# Nanobody design against a bacterial acylphosphatase

The starting design is a 115-residue nanobody (VHH) directed at a bacterial acylphosphatase.

Target: MITRFRLHIQGKVQGVFYRKSAQIHALSLNLKGWVRNLPDGSVEAEIEGDPEACQAMIQWCRQGPPMAQIRDVAVEEIPVCGDTQFIVRK

Starting design: EVQLVESGGGLVQAGESLRLSCAASGSLSNIFMTGWYRQPPGKQREGVAAIFIGDFIDYAESVKGRFAISKANAKNTVYLQMNSLRPEDTAVYYCKVDTSGASYWGQGTQVTVSS

Predicted complex (target, then binder):
């Protein structure tokens, strides 16, 4: 069973290796999708894969890399898309 | 089970240096981040320095140019060289290792910098 979620991550989350850390973590969980910086200073991601792996990734996103300060992580389940990689998107 | 043991803390005067060590016992695989956090008196734990997979390194702005993180893979050990110490660096210092399945924390080592 495959699930997909959209995440909106707010806080001190840009310039702290958030996107690179997220990519590494998602790949270790065999998740697909992408992560990007938004112009308002937040980070957006979509993650797709096994439901338990998605939940683990969401919990990691609430913690973030060492220098991040997470204010909020909004999560929305969305339709599966069939991504084959996990990339950092512009 | 994996255990992380910090050492090298102590009491020093401002301007002096300390080197912290964090040795891992047991088997660790799929390591993504090894790093140091600190908890100043009465404050939340904060990130200090980290090495990510691919040897990317990040530092808190307040320690850039003064602290250096390094690792000795053959010894399963990460180091934090702390130079030009300030009273504001006073904290319990913790090492942390993140793997795909878990995060591991050390017990902490006290660093106290007097003026």
């Amino acid at each position: 069973m495959i699930t997909r979620f959209r995440l909106h991550i707010q806080g001190k989350v840009q310039g702290v290796f958030y996107r690179k850390s997220a990519q590494i973590h998602a790949l270790s969980l065999n998740l697909k999708g992408w992560v990007r910086n938004l112009p308002d200073g937040s980070v957006e991601a979509e993650i797709e894969g096994d439901p338990e792996a998605c939940q683990a990734m969401i919990q990691w996103c609430r913690q973030g890399p060492p220098m991040a300060q997470i204010r909020d992580v909004a999560v929305e389940e969305i339709p599966v898309c069939g991504d084959t990689q996990f990339i950092v998107r512009k | 089970e994996v255990q992380l043991v910090e050492s090298g803390g102590g009491l020093v005067q401002a301007g002096e240096s300390l080197r912290l060590s964090c040795a891992a016992s047991g088997s660790l695989s799929n390591i993504f981040m090894t790093g140091w956090y600190r908890q100043p008196p009465g404050k939340q734990r904060e990130g200090v320095a980290a090495i990510f997979i691919g040897d990317f390194i990040d530092y808190a702005e307040s320690v850039k140019g003064r602290f250096a993180i390094s690792k000795a893979n053959a010894k399963n050990t990460v180091y934090l060289q702390m130079n030009s110490l300030r009273p504001e660096d006073t904290a319990v210092y913790y090492c942390k290792v993140d793997t795909s399945g878990a995060s591991y924390w050390g017990q902490g080592t006290q660093v106290t910098v007097s003026s």

Residues are numbered sequentially along each chain, not by an antibody convention. The binder's F32, in CDR1, rests against I24 on a target helix. Binder residues M33 (CDR1), Y37 (framework), A50 and F52 (both CDR2) gather around the target's loop residue P66, with F52 also reaching F17 and P65. Further along CDR2, F56 lies on the target's F17 and D58 on its M67.

Every complex described here is a computed model, and every binding outcome is a prediction drawn from such models, not a measurement.

## 1. F56M and S103D

Together, F56M in CDR2 and S103D in CDR3 are predicted to impair binding. Beforehand, the binder's F56 lies against the target's F17, while S103 has no consistent partner. The candidate cannot be placed reliably on the target. Losing an aromatic pairing or adding a charge could each be responsible, and the starting design remains the running best.

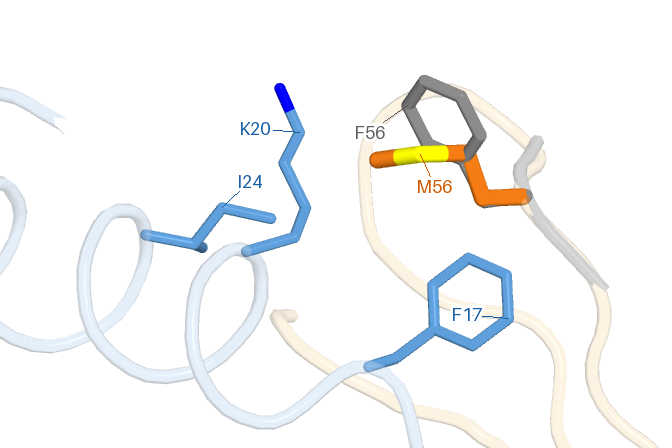
F56M, laid onto the earlier design's pose near the target's F17, K20 and I24, with the old side chain gray, the new one orange and target residues blue. Here and below, any dashes link polar atoms that lie close in one sampled model; the discussion ignores those that don't recur across predictions.

## 2. F32L and D58M

Predicted affinity is higher with F32L in CDR1 and D58M in CDR2. Where phenylalanine meets only the target's I24, leucine fits along I24, H25 and S28. Methionine at 58 trades the aspartate's contact with the target's M67 for V16 and F17, a nonpolar patch that plausibly suits an uncharged side chain. In CDR3, K96 gains a hydrogen bond to the target's Q63, and D98 settles against its H25. The credit cannot be divided, and both swaps enter the running best.

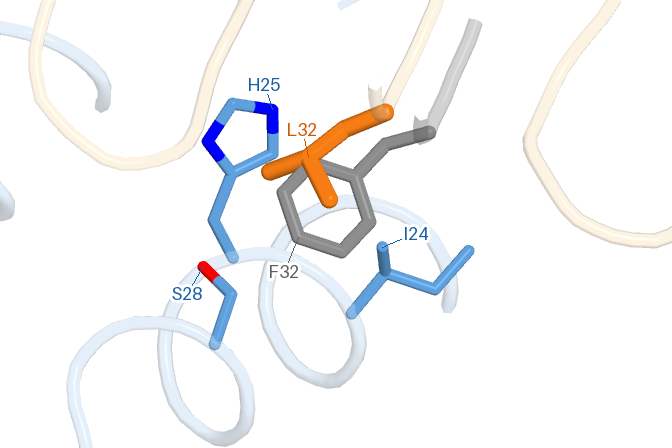
F32L beside the target's I24, H25 and S28.

## 3. L32S

L32S alone lowers predicted affinity sharply. The binder's leucine covers I24, H25 and S28 on the target helix, whereas the serine candidate has no dependable placement. Serine is probably too small and polar to fill that space, so leucine stays.

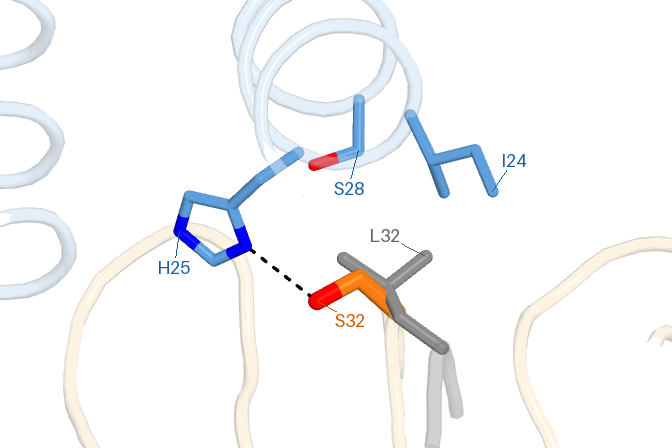
L32S with the target's I24, H25 and S28.

## 4. S100A and S103M

The CDR3 swaps S100A and S103M are predicted to improve binding. Alanine keeps the serine's contact with the target's S28. The larger change is at 103, where serine only grazes the target's Q63 but methionine extends across Q59, W60 and Q63. A long, flexible, nonpolar side chain is a natural partner for a tryptophan ring, although this pairing does not isolate its effect. The binder's D98 also gains a hydrogen bond to W60. Both swaps are carried forward.

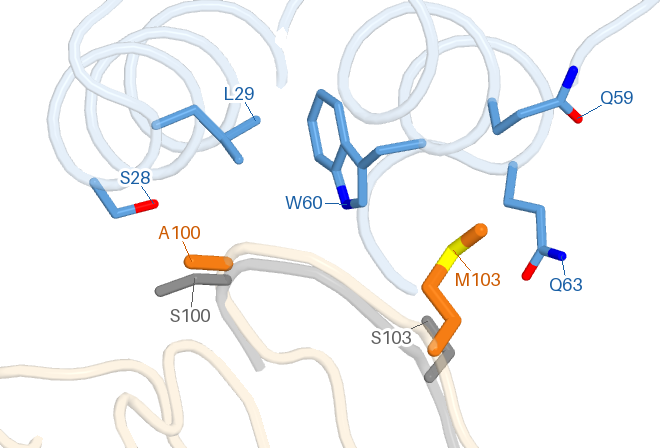
S103M and S100A with the target's S28, L29, Q59, W60 and Q63.

## 5. L32K and I53F

Combining L32K with I53F in CDR2 is predicted to impair binding severely. Both original side chains lean on the target's I24, and L32 also covers H25 and S28. The model finds no trustworthy arrangement for the candidate. A charge at 32 and a bulkier ring at 53 might each disturb this shared patch, and neither is kept.

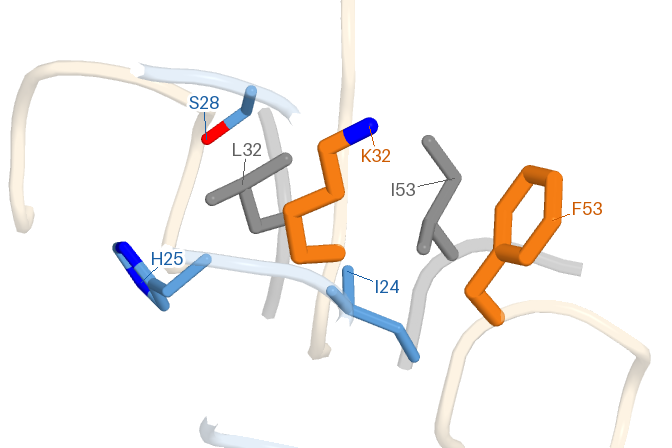
L32K and I53F near the target's I24, H25 and S28.

## 6. T99N and M103Q

With T99N and M103Q in CDR3, predicted affinity is much lower. The binder's T99 only brushes the target's H25, while M103 spans Q59, W60 and Q63. No convincing complex emerges after the swaps. Glutamine has roughly methionine's reach but a polar tip, making it the likelier cause, though a part for N99 cannot be excluded. The running best is unchanged.

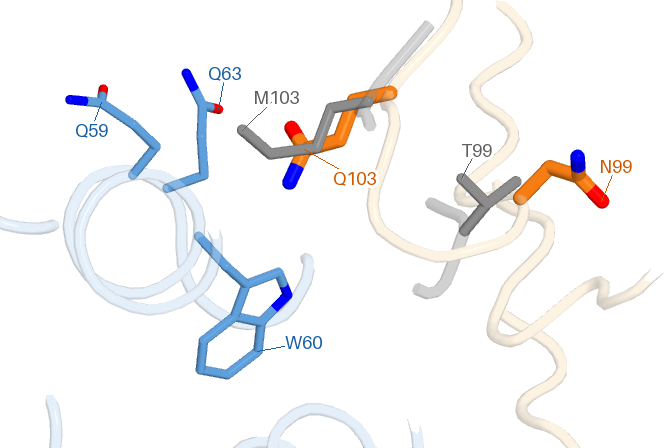
M103Q and T99N, shown with the target's Q59, W60 and Q63.

## 7. F56D and D98T

F56D in CDR2 and D98T in CDR3 bring a large drop in predicted affinity. They remove the ring that lies on the target's F17 and the carboxylate that sits against its H25 and hydrogen-bonds to its W60. The candidate's position on the target becomes uncertain. With two separate parts of the interface altered, the loss cannot be assigned to either, and both swaps are dropped.

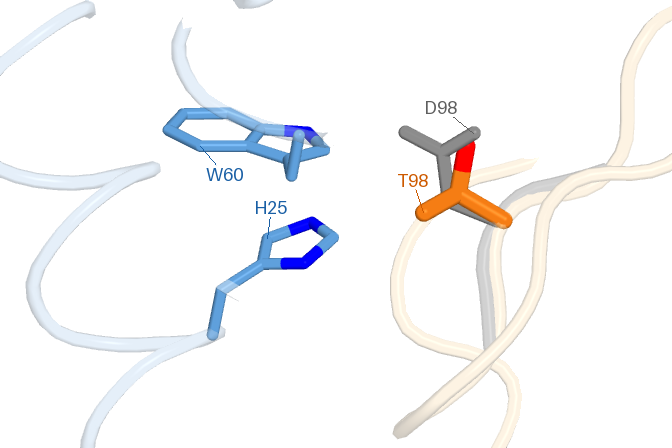
D98T, laid onto the earlier design's pose beside the target's H25 and W60.

## 8. F52L and G101E

Binding is predicted to be impaired by F52L in CDR2 together with G101E in CDR3. The binder's F52 contacts the target's F17, P65 and P66, but leucine only skims S21 and I24. Glycine at 101 lightly touches the target's L29 and A56, and glutamate keeps just the faint A56 contact. The binder's F56 picks up the target's K20, and M58 picks up P66 and M67, without making up the difference. Neither new side chain appears to find a good partner, and the running best stands.

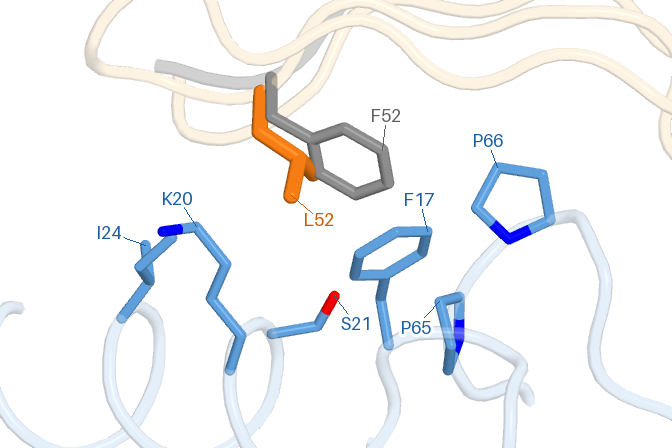
F52L among the target's F17, K20, S21, I24, P65 and P66.

## 9. A50V and A100L

Predicted affinity falls steeply with A50V in CDR2 and A100L in CDR3. The two alanines sit against the target's P66 and S28, respectively, and enlarging them leaves no reliable model of the complex. Crowding at either site is a reasonable inference. Both alanines stay in the running best.

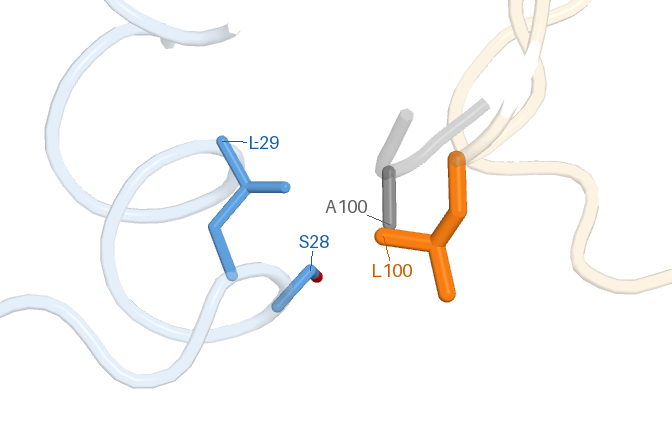
A100L next to the target's S28 and L29.

## 10. M58F and K96H

M58F in CDR2 and K96H in CDR3 are predicted to impair binding greatly. Phenylalanine contacts the target's F17 as methionine does, but the shorter histidine loses lysine's hydrogen bond to the target's Q63 and hardly reaches it. New hydrogen bonds link the binder's Y37 to Q63 and its D98 to H25. Meanwhile, binder residues L32, F52 and A100 lose contact with the target's I24, P65 and S28, respectively. Such scattered losses suggest that the whole binder shifts into a poorer fit. Neither swap is retained.

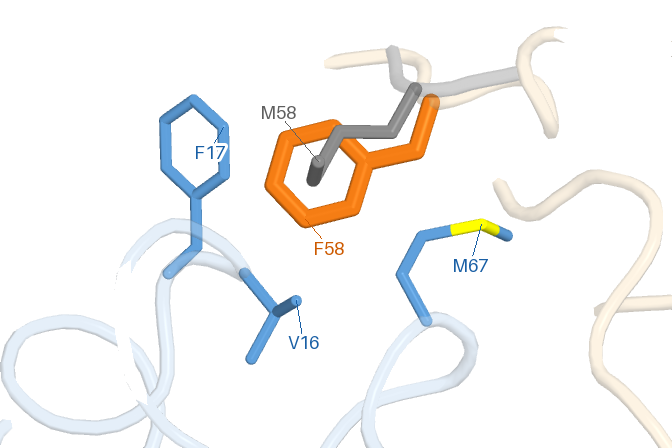
M58F with the target's V16, F17 and M67.

## 11. A100E

On its own, A100E makes predicted affinity far lower. Alanine tucks against the target's S28, while the glutamate candidate has no well-defined bound position. Taken with the earlier leucine candidate, this suggests little room for a long side chain, with charge a possible further cost. The swap is discarded.

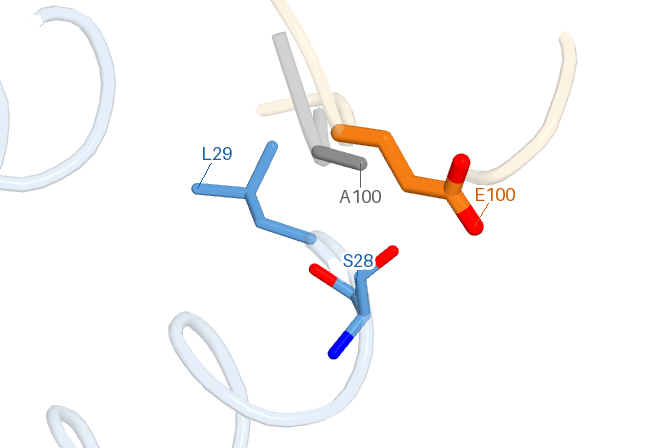
A100E near the target's S28 and L29.

## 12. T99Q and A100P

Predicted affinity is higher when CDR3 takes T99Q and A100P. Glutamine gives up threonine's light touch on the target's H25 and finds no lasting partner, while proline keeps the contact with S28. The binder's D98 gains a hydrogen bond to H25, and K96 loses its bond to Q63. These contacts do not clearly explain the gain, though a compact proline may help by stiffening the loop. Both swaps join the running best.

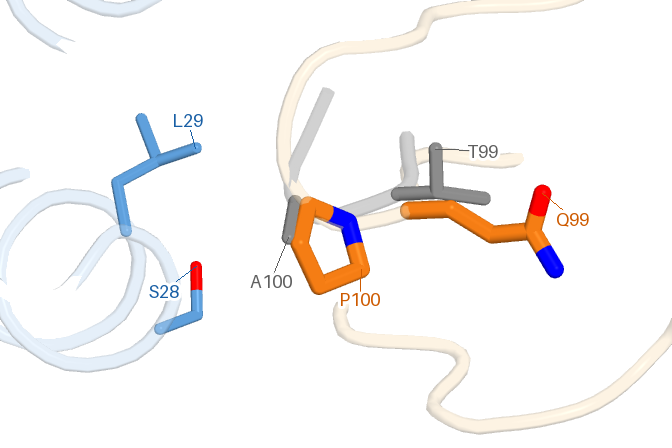
A100P and T99Q, shown with the target's S28 and L29.

## 13. L32H

L32H is predicted to impair binding substantially. Histidine still lies against the target's I24 and H25 and forms hydrogen bonds to H25 and S28, but the binder's D98 loses its own bond to H25. The new bonds may not repay the cost of burying a polar ring where leucine fits. Added hydrogen bonds do not guarantee a better design, and L32 remains.

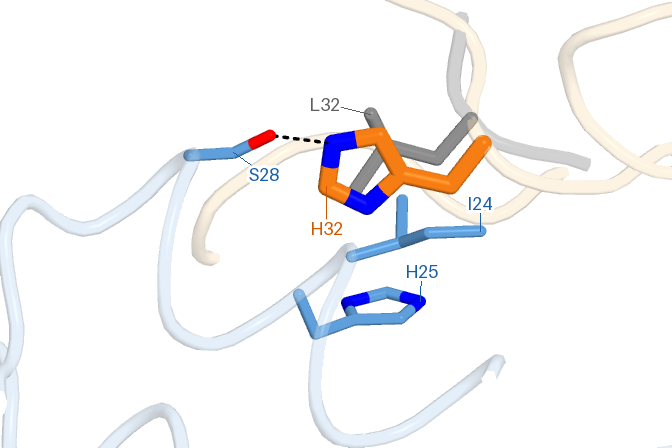
L32H against the target's I24, H25 and S28.

## 14. I53W

Predicted affinity is lower with I53W in CDR2. Tryptophan meets the target's I24 just as isoleucine does, and the binder's M58 gains contact with the target's M67. The contacts offer no clear cause for the decline, beyond showing that the larger ring finds no new partner. The running best keeps isoleucine.

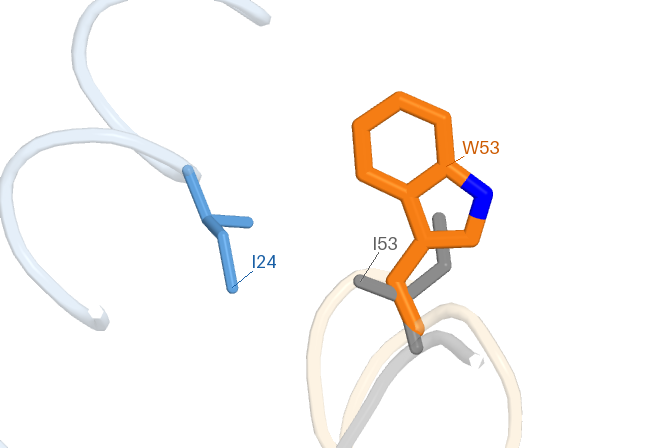
I53W beside the target's I24.

## 15. F52Q

The single swap F52Q is predicted to improve binding. The binder's phenylalanine lies on the target's F17 and P66, whereas glutamine hydrogen-bonds to S21 on the helix. The binder's M58 now takes up contact with P66. The earlier leucine at 52 also approaches S21, but its side chain cannot form that bond, which may be why glutamine suits the site. Q52 goes into the running best.

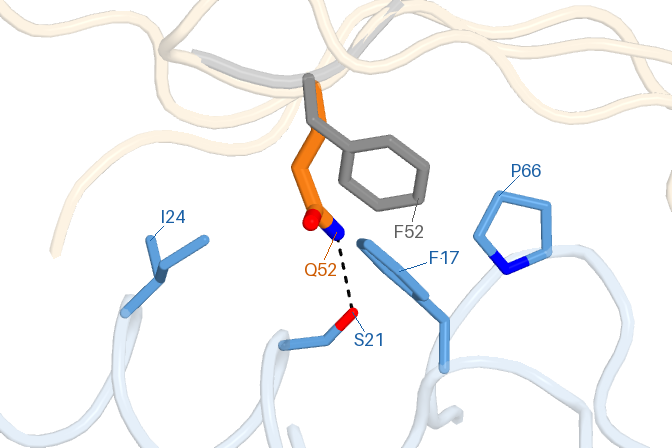
F52Q with the target's F17, S21, I24 and P66.

## 16. G101F

G101F raises predicted affinity. Glycine makes only glancing contact with the target's L29 and A56, while phenylalanine fits against its L29, E52, A53 and A56. The ring appears to fill a largely nonpolar hollow that neither glycine nor glutamate exploits. The binder's P100 gains a backbone hydrogen bond to the target's H25 and contact with L29. In exchange, the binder's L32 leaves I24, and D98 loses its packing on H25 and its bond to W60. The swap is carried forward.

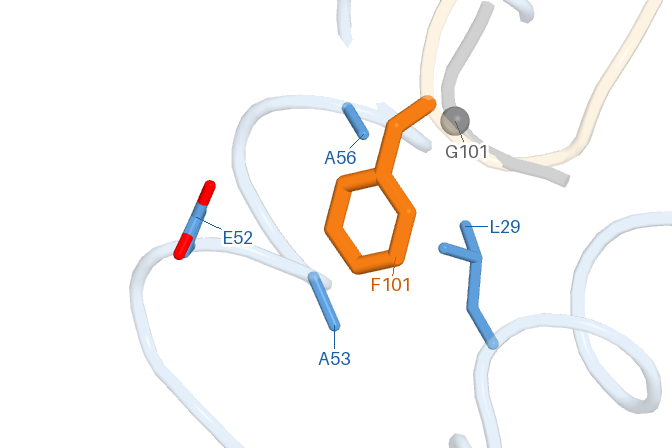
G101F among the target's L29, E52, A53 and A56.

## 17. L32G and M103L

L32G with M103L makes predicted affinity much lower. Glycine gives up leucine's contacts with the target's H25 and S28, whereas leucine at 103 meets W60 and Q63 as methionine does. The binder's M33 gains contact with the target's P65, Q52 reaches I24, and K96 regains its hydrogen bond to Q63, all without rescuing the candidate. The gap at 32 is the likelier cause, given the result with serine alone, but M103L may contribute. Both are left out.

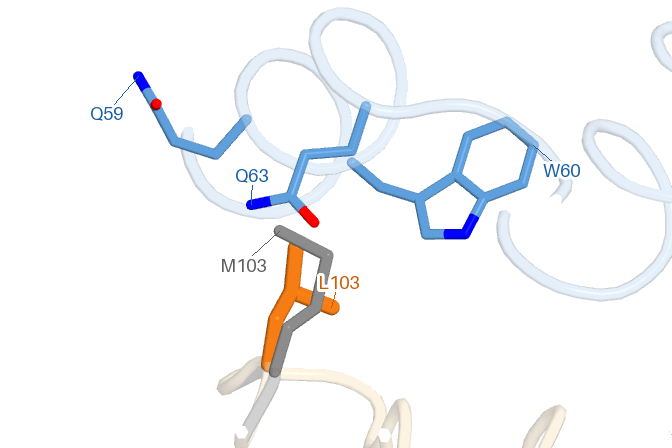
M103L with the target's Q59, W60 and Q63.

## The best design and what the target favors

Candidate 16 is the best overall, carrying F32L, F52Q, D58M, T99Q, S100P, G101F and S103M relative to the start. Its predicted affinity is far higher than the starting design's, and its interface is modelled with confidence.

Final design: EVQLVESGGGLVQAGESLRLSCAASGSLSNILMTGWYRQPPGKQREGVAAIQIGDFIMYAESVKGRFAISKANAKNTVYLQMNSLRPEDTAVYYCKVDQPFAMYWGQGTQVTVSS

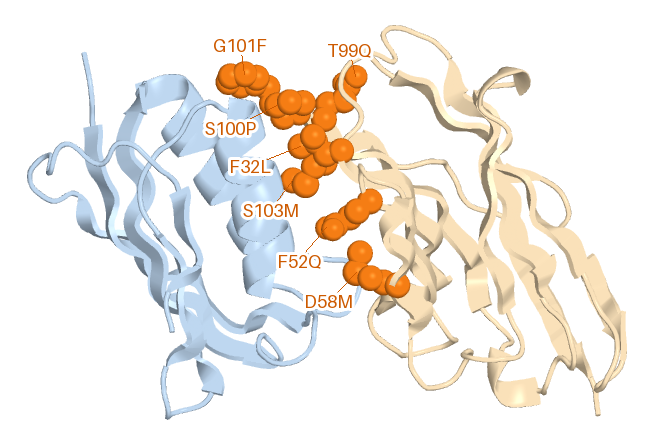
The whole final complex, with the target pale blue, the binder pale orange and the side chains that differ from the start as orange spheres.

Along the target's helices, the predictions favor well-fitted nonpolar side chains. These are leucine at binder position 32 against H25 and S28, a compact proline at 100 against S28 and L29, and phenylalanine at 101 against L29, E52, A53 and A56. Methionine at 103, on the target's W60 and Q63, also appears favorable. At binder position 52, the preference is for a polar glutamine that hydrogen-bonds to the target's S21. Of these choices, L32, Q52 and F101 have support from single swaps.

On the target's loops, the favored model surrounds P66 with the binder's M33, Y37, A50 and M58, and adds a backbone-to-backbone hydrogen bond from framework residue G47. The binder's F56 and M58 cover the target's F17, with F56 also reaching K20.

The predictions argue against small or polar residues at binder position 32, glutamate at 100 and tryptophan at 53. With less certainty, because the swaps come in pairs, they also discourage extra bulk at 50, leucine at 100, glutamate at 101, aspartate or glutamine at 103, and removal of the aromatic ring at 56.